# Substitutions in a Minibinder Designed Against an ECF Sigma Factor

The target was a protein from Geodermatophilus sp. DSM 45219, annotated as an RNA polymerase sigma-70 factor of the ECF subfamily; the sequence used may represent a single domain.

Target sequence: MTAAPRALTAAEAGVLAALLTVDFPGVEALREQARTVRAAPGCECGCGTIDLHPAGGPPAGVRDRVPVEATVVGPAGEPVGLLLLFVDDGRLSALEVAPLGDLPLAMPPPDRVTDVAASDPGAVGR

The starting design was a helical minibinder of 64 residues.

Starting sequence: SERRAYREAMEIYYDKRREARKGNPREALRELRSRFEEMARGASPQMRQFLRRLLDRFEKRFLQ

Predicted starting complex, target first:
């Protein structure tokens, strides 16, 4: 039994927005997709990973499957996980929360997201 | 760096996830396992655990 896609939580929406603040080729289309995107559970491990289901917006001209990534930090600023934004066929497809340690990692609040970096920083990171 | 290795593992995972949805999930799992066994050689214990967690996740999603 699969649950229907749901609205993003505030944390999920905030993290997605934070990742999409970085300029790279194709990001405007992804920002448009983000306006309508819904979430479904991405894993059964207790991690915050979600599958993404955009309802509208044009496909992005993004070549990399992971156009942007970031680090999740704990209360002392130590790295505890990775955030990876996946794009399939030009459409948002998953927001992966990958723990670096032994325990599951929930979708963090946006203020625990740091080191946001585009995979192809073309016009941005020259 | 270790961040690059984690990213590579996730990219392979999502490639095989897509293949599983289009065809034979058992074959995709065999290929995923093979790729992760290669990556696990010389990898830290933390990285090996990460790869194992991804294999478990794949199996639960597509084969159970």
């Amino acid at each position: 039994m699969t649950a229907a896609p749901r609205a993003l939580t505030a944390a999920e929406a905030g993290v997605l927005a934070a990742l999409l603040t970085v300029d790279f080729p194709g990001v405007e289309a992804l920002r448009e997709q983000a306006r309508t995107v819904r979430a479904a559970p991405g894993c059964e491990c207790g991690c915050g990973t979600i599958d993404l289901h955009p309802a509208g917006g044009p496909p992005a001209g993004v070549r990399d499957r992971v156009p942007v990534e970031a680090t999740v930090v704990g209360p002392a600023g130590e790295p505890v996980g990775l955030l990876l934004l996946f794009v399939d066929d030009g459409r948002l497809s998953a927001l992966e929360v990958a723990p670096l340690g032994d325990l599951p990692l929930a979708m963090p609040p946006p203020d625990r997201v740091t080191d946001v970096a585009a995979s192809d920083p073309g016009a941005v990171g020259r | 760096s270790e961040r690059r290795a984690y990213r590579e593992a996730m990219e392979i995972y999502y490639d095989k996830r897509r293949e599983a949805r289009k065809g034979n999930p058992r074959e995709a799992l065999r290929e995923l396992r093979s790729r992760f066994e290669e990556m696990a050689r010389g990898a830290s214990p933390q990285m090996r655990q990460f790869l194992r967690r991804l294999l478990d996740r794949f199996e639960k999603r597509f084969l159970q």

The target's site comprised strands bearing the hydrophobic Leu82, Leu84, Phe86, Ala94 and Ala98 and the acidic Asp51, Glu69 and Glu96, bordered by loops containing Arg65, Leu100 and Asp102. The binder faced it with helices 1 and 3.

All structures and effects on binding described here came from computation, not experiment. Each variant was made from, and compared with, the best design so far, termed the reference, which was initially the starting design.

## 1. Q49R and R57V

Together, Q49R and R57V in helix 3 weakened predicted binding. In the reference, the binder's Gln49 hydrogen-bonded to target Asp102, while its Arg57 lay against target Cys43 and formed a salt bridge with Glu96. The variant could not be placed reliably on the target, so its contacts were unknown. Valine lacks arginine's reach and charge, but this pair alone could not establish which substitution was responsible.

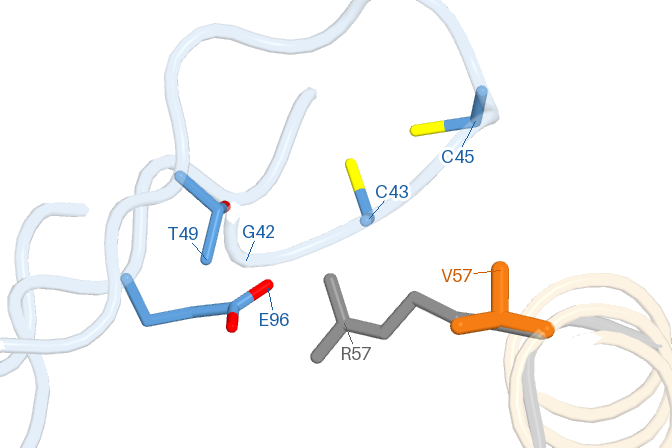
R57V near target Cys43, Thr49 and Glu96, with the variant laid onto the earlier pose, the old side chain in gray, the new in orange and target residues in blue. Throughout, dashed lines are the polar contacts of just the one model drawn; the text follows the consensus of the predictions, so the two can differ.

## 2. Q49R

Q49R alone was predicted to improve binding. The hydrogen bond from Gln49 to target Asp102 gave way to a salt bridge and close packing, and the binder's Arg53 also paired with that aspartate. Positive charge apparently suited this acidic loop position, which implicated R57V in the preceding result. The variant became the reference.

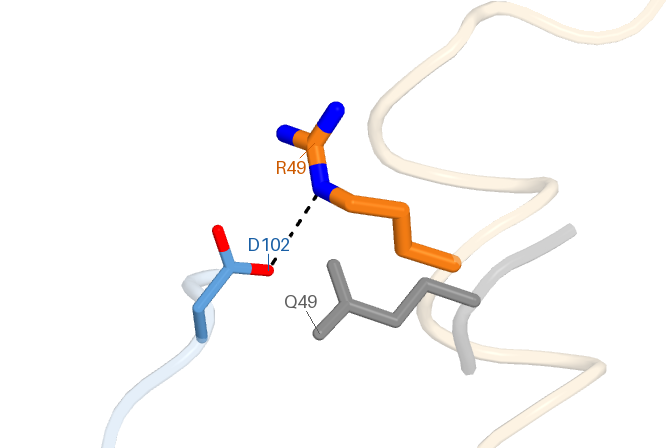
Q49R beside target Asp102.

## 3. M10L

With M10L in helix 1, predicted binding was much stronger. Met10 had touched target Leu84 and Glu96; leucine kept these neighbours and also engaged Phe86. Being branched and less flexible, it may have settled more readily against the strands. The binder's Tyr6 also gained a hydrogen bond to the backbone of target Leu100, while its Arg53 lost one to that of Pro99. M10L was carried forward.

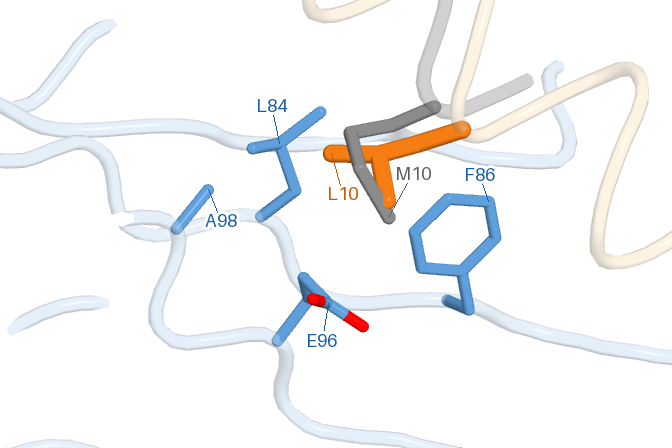
M10L among target Leu84, Phe86, Glu96 and Ala98.

## 4. Y14L

The predicted effect of Y14L in helix 1 was strongly negative. Tyr14 had rested against target Phe86 and Ala94 and hydrogen-bonded to Glu96, whereas the variant yielded no dependable model of the complex. Leucine has neither the ring nor the hydroxyl, and the site probably relied on at least one of them.

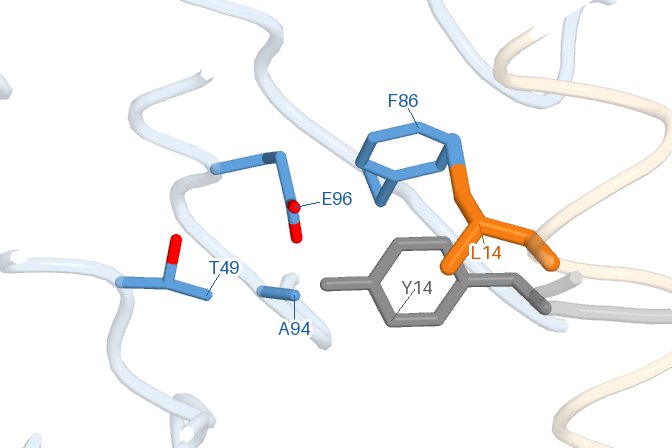
Y14L near target Thr49, Phe86, Ala94 and Glu96.

## 5. E2L and L63F

The variant combining E2L in helix 1 with L63F in helix 3 ranked higher. Neither original residue contacted the target consistently; afterwards, Leu2 only grazed target Leu100 and Phe63 remained unengaged. Elsewhere, the binder's Arg3 gained a salt bridge with target Glu69, but its Arg18 lost one with Asp89, among other shifts. These contacts did not clearly explain the gain, and neither substitution could be credited alone. Both entered the reference.

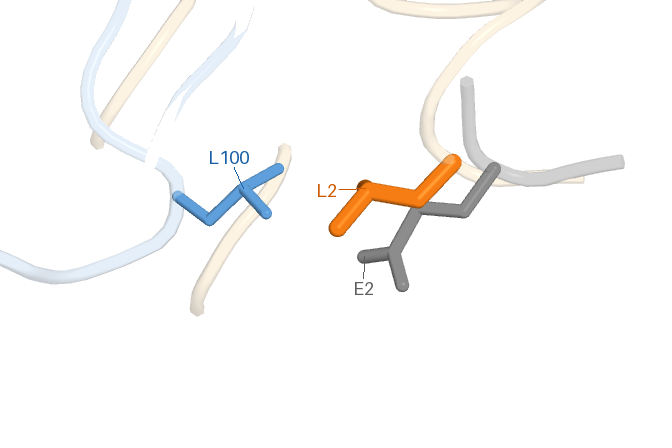
E2L beside target Leu100.

## 6. R53Q

R53Q in helix 3 left predicted binding essentially unchanged. The salt bridge from Arg53 to target Asp102 was replaced by a hydrogen bond to that residue's backbone, and the binder's Tyr6 gained contacts with target Ala98 and Pro99. A neutral polar side chain seemed sufficient here, although the reference kept arginine.

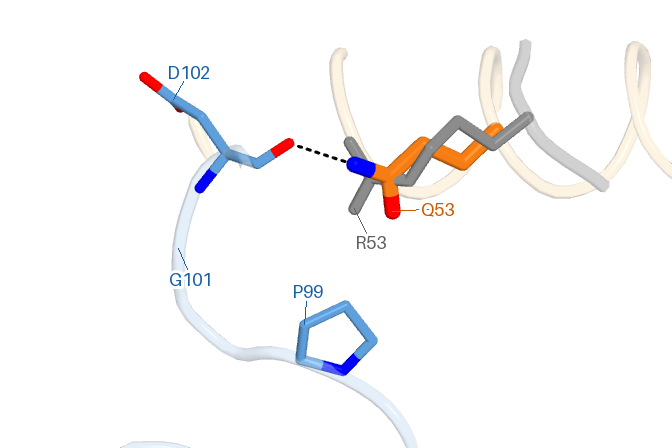
R53Q near target Pro99, Gly101 and Asp102.

## 7. R17S

Predicted binding was about the same with R17S in helix 1. Serine gave up Arg17's salt bridge with target Asp51 and made no lasting contact of its own. The bridge was apparently dispensable, perhaps because the binder's Arg61, another partner of Asp51, remained and gained a hydrogen bond to the backbone of target Gly42. The substitution was not adopted.

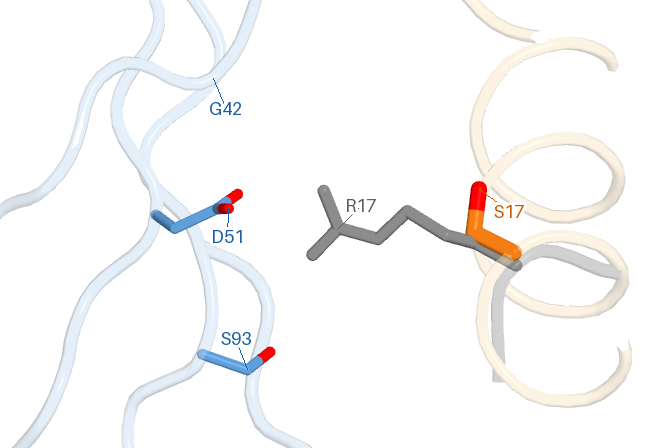
R17S near target Gly42, Asp51 and Ser93.

## 8. L10F and R49Q

Introducing L10F with R49Q produced a variant that ranked lower. In the reference, Leu10 now contacted target Phe86 and Glu96. Phenylalanine additionally reached Leu84 and Ala98, but the binder's Arg7 and Phe50 lost their respective contacts with those residues. Gln49, lacking arginine's salt bridge, only brushed target Asp102. Reversing a favorable substitution plausibly contributed to the decline, though the ring's effect was not isolated.

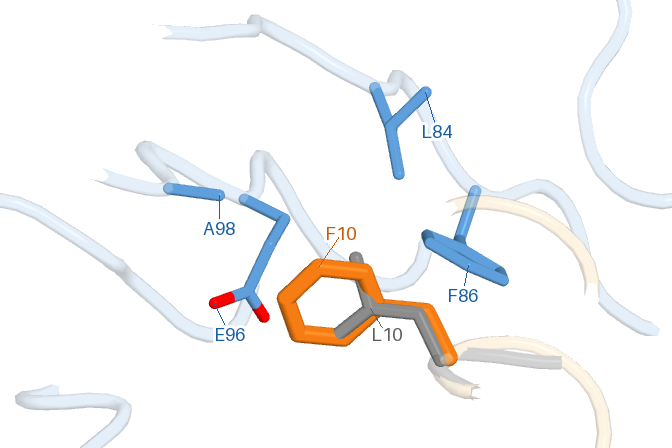
L10F among target Leu84, Phe86, Glu96 and Ala98.

## 9. R17E

R17E was predicted to impair binding severely. The binder adopted another pose, in which Glu17 formed a salt bridge with target Arg65 instead of the one arginine had made with Asp51. Since serine had been tolerated, repulsion from Asp51 was a likelier cause than the missing bridge.

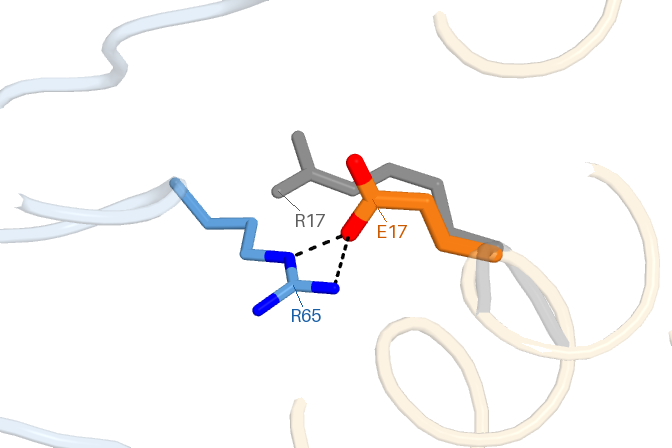
R17E and target Arg65, with the old binder laid onto the new pose.

## 10. L10Y and R21E

L10Y and R21E, both in helix 1, jointly had no appreciable predicted effect. Position 21 made no persistent target contact with either charge. Tyr10 extended leucine's contacts to target Leu84 and Ala98 and hydrogen-bonded to Glu96. As with phenylalanine, however, the binder's Arg7 and Phe50 lost their packing, suggesting that a ring largely redistributed existing contacts. The reference was retained.

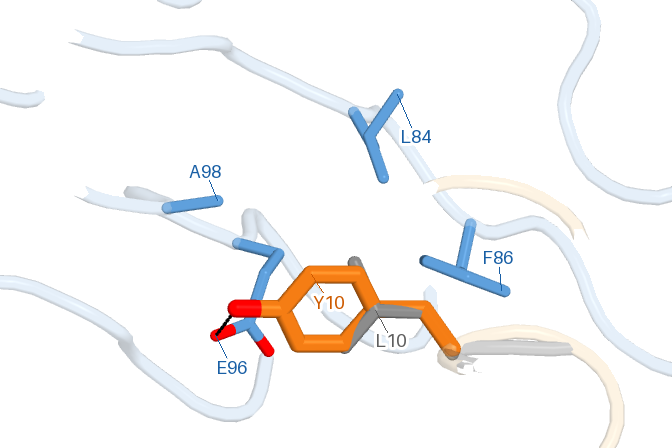
L10Y among target Leu84, Phe86, Glu96 and Ala98.

## 11. R7E

The R7E variant, altered in helix 1, ranked level with the reference. Arg7 had formed salt bridges with target Asp64 and Glu69, lain against Val66 and Leu84, and hydrogen-bonded to Ser119. Glutamate instead sat near the like charge of Glu69, in a changed pose. The contacts did not explain why this cost so little, and R7E was not kept.

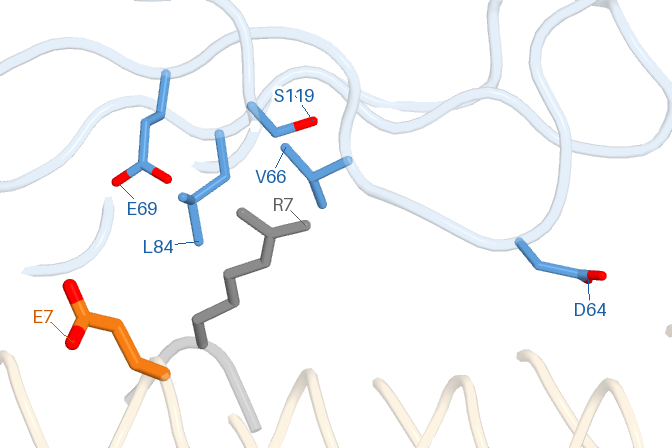
R7E near target Asp64, Val66, Glu69, Leu84 and Ser119.

## 12. E11K

Predicted binding was weaker after E11K in helix 1. Although close to the like-charged target Asp64, Glu11 had nestled against Arg65 and Phe86 and made a backbone hydrogen bond with Arg65. Lysine held no consistent contact, and the pose changed. A positive charge beside Arg65 may have disfavored the original arrangement.

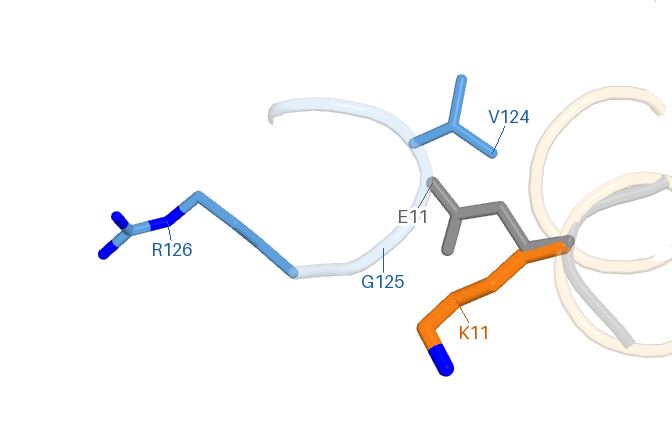
E11K with target Val124, Gly125 and Arg126, the old binder laid onto the new pose.

## 13. R53E

R53E had a negative predicted effect. Position 53 lost its salt bridge with target Asp102 without a replacement, and the binder's Arg49 no longer packed against that residue. Given the tolerance for glutamine, the acidic side chain was probably repelled by the aspartate.

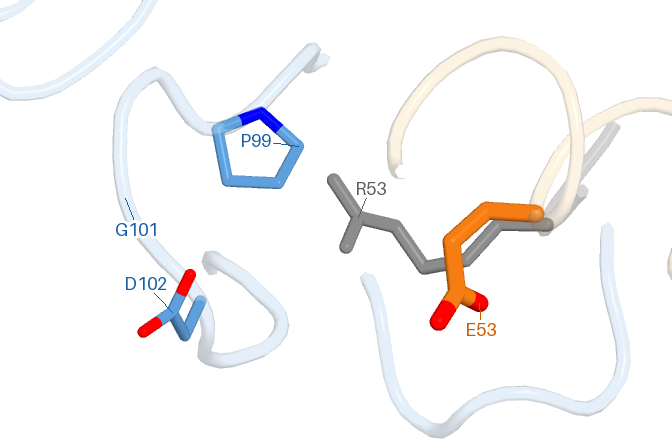
R53E near target Pro99, Gly101 and Asp102.

## 14. L2R

L2R made little difference to predicted binding. Arginine, like leucine, merely skimmed target Leu100, so this peripheral position did not appear to need a hydrophobic residue. Leucine stayed in the reference.

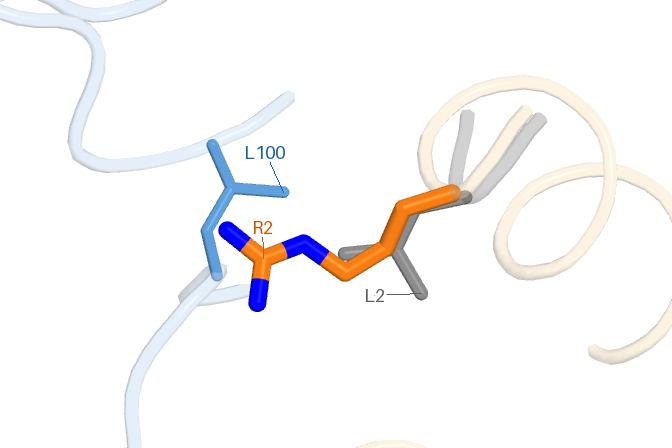
L2R beside target Leu100.

## 15. Y6W and Y14F

Pairing Y6W with Y14F in helix 1 made predicted binding much weaker. Tyr6 had lain against target Leu82 and Leu100, and Tyr14 against Phe86 and Ala94, but the variant's placement was too uncertain to interpret. Tryptophan may have been too bulky, and phenylalanine could not donate Tyr14's hydrogen bond to target Glu96. Either change, or both, could have been responsible.

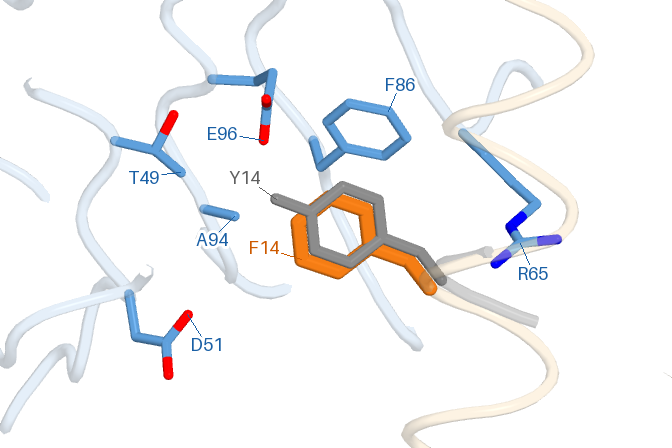
Y14F near target Asp51, Phe86, Ala94 and Glu96.

## 16. R17N and F50L

The variant carrying R17N and F50L ranked far lower. Asn17 lost the salt bridge with target Asp51, and Leu50, in helix 3, lost phenylalanine's contact with Ala98. The binder's Gln46 and Arg53 also released target Leu100 and Asp102, respectively. Because serine had been tolerated at position 17, F50L was the likelier cause, perhaps by loosening helix 3, but it was never tested alone.

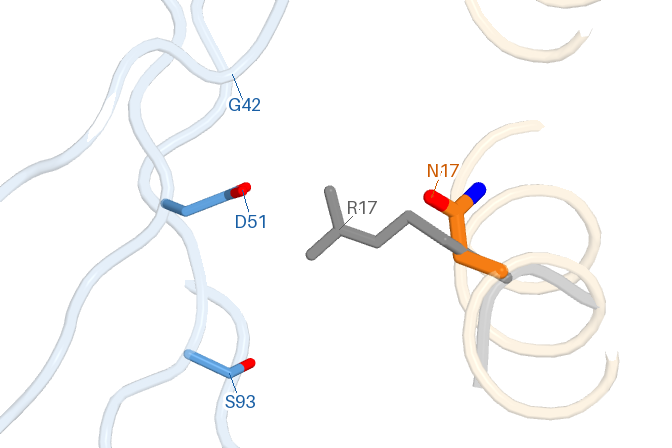
R17N near target Gly42, Asp51 and Ser93.

## The final design and what the target favors

The best design was variant 5, carrying E2L, M10L, Q49R and L63F. It ranked far above the starting design, and its interface was modelled with confidence.

Final sequence: SLRRAYREALEIYYDKRREARKGNPREALRELRSRFEEMARGASPQMRRFLRRLLDRFEKRFFQ

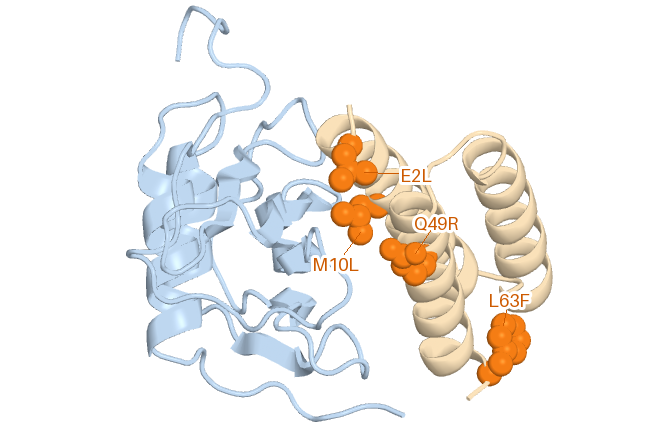
The final complex, with the target in pale blue, the binder in pale orange and side chains differing from the start as orange spheres.

The predictions favored hydrophobic packing across the target's strands. At binder position 10, over target Phe86 and Glu96, leucine was much preferred to methionine, and aromatic rings, tested only alongside other substitutions, showed no advantage. Position 14 favored tyrosine, which both covered target Phe86 and Ala94 and hydrogen-bonded to Glu96. The binder's Tyr6, against target Leu82 and Leu100, and Phe50, against Ala98, also appeared worth keeping, on evidence from paired substitutions only.

Around this core, the predictions favored arginine at binder position 49, facing target Asp102, and probably at 57, facing Glu96. Binder positions 17 and 53 accepted neutral serine and glutamine, respectively, and position 2 appeared permissive. The changes to avoid were acidic side chains at 17 and 53, opposite target Asp51 and Asp102, lysine in place of the binder's Glu11 beside target Arg65, and leucine in place of its Tyr14.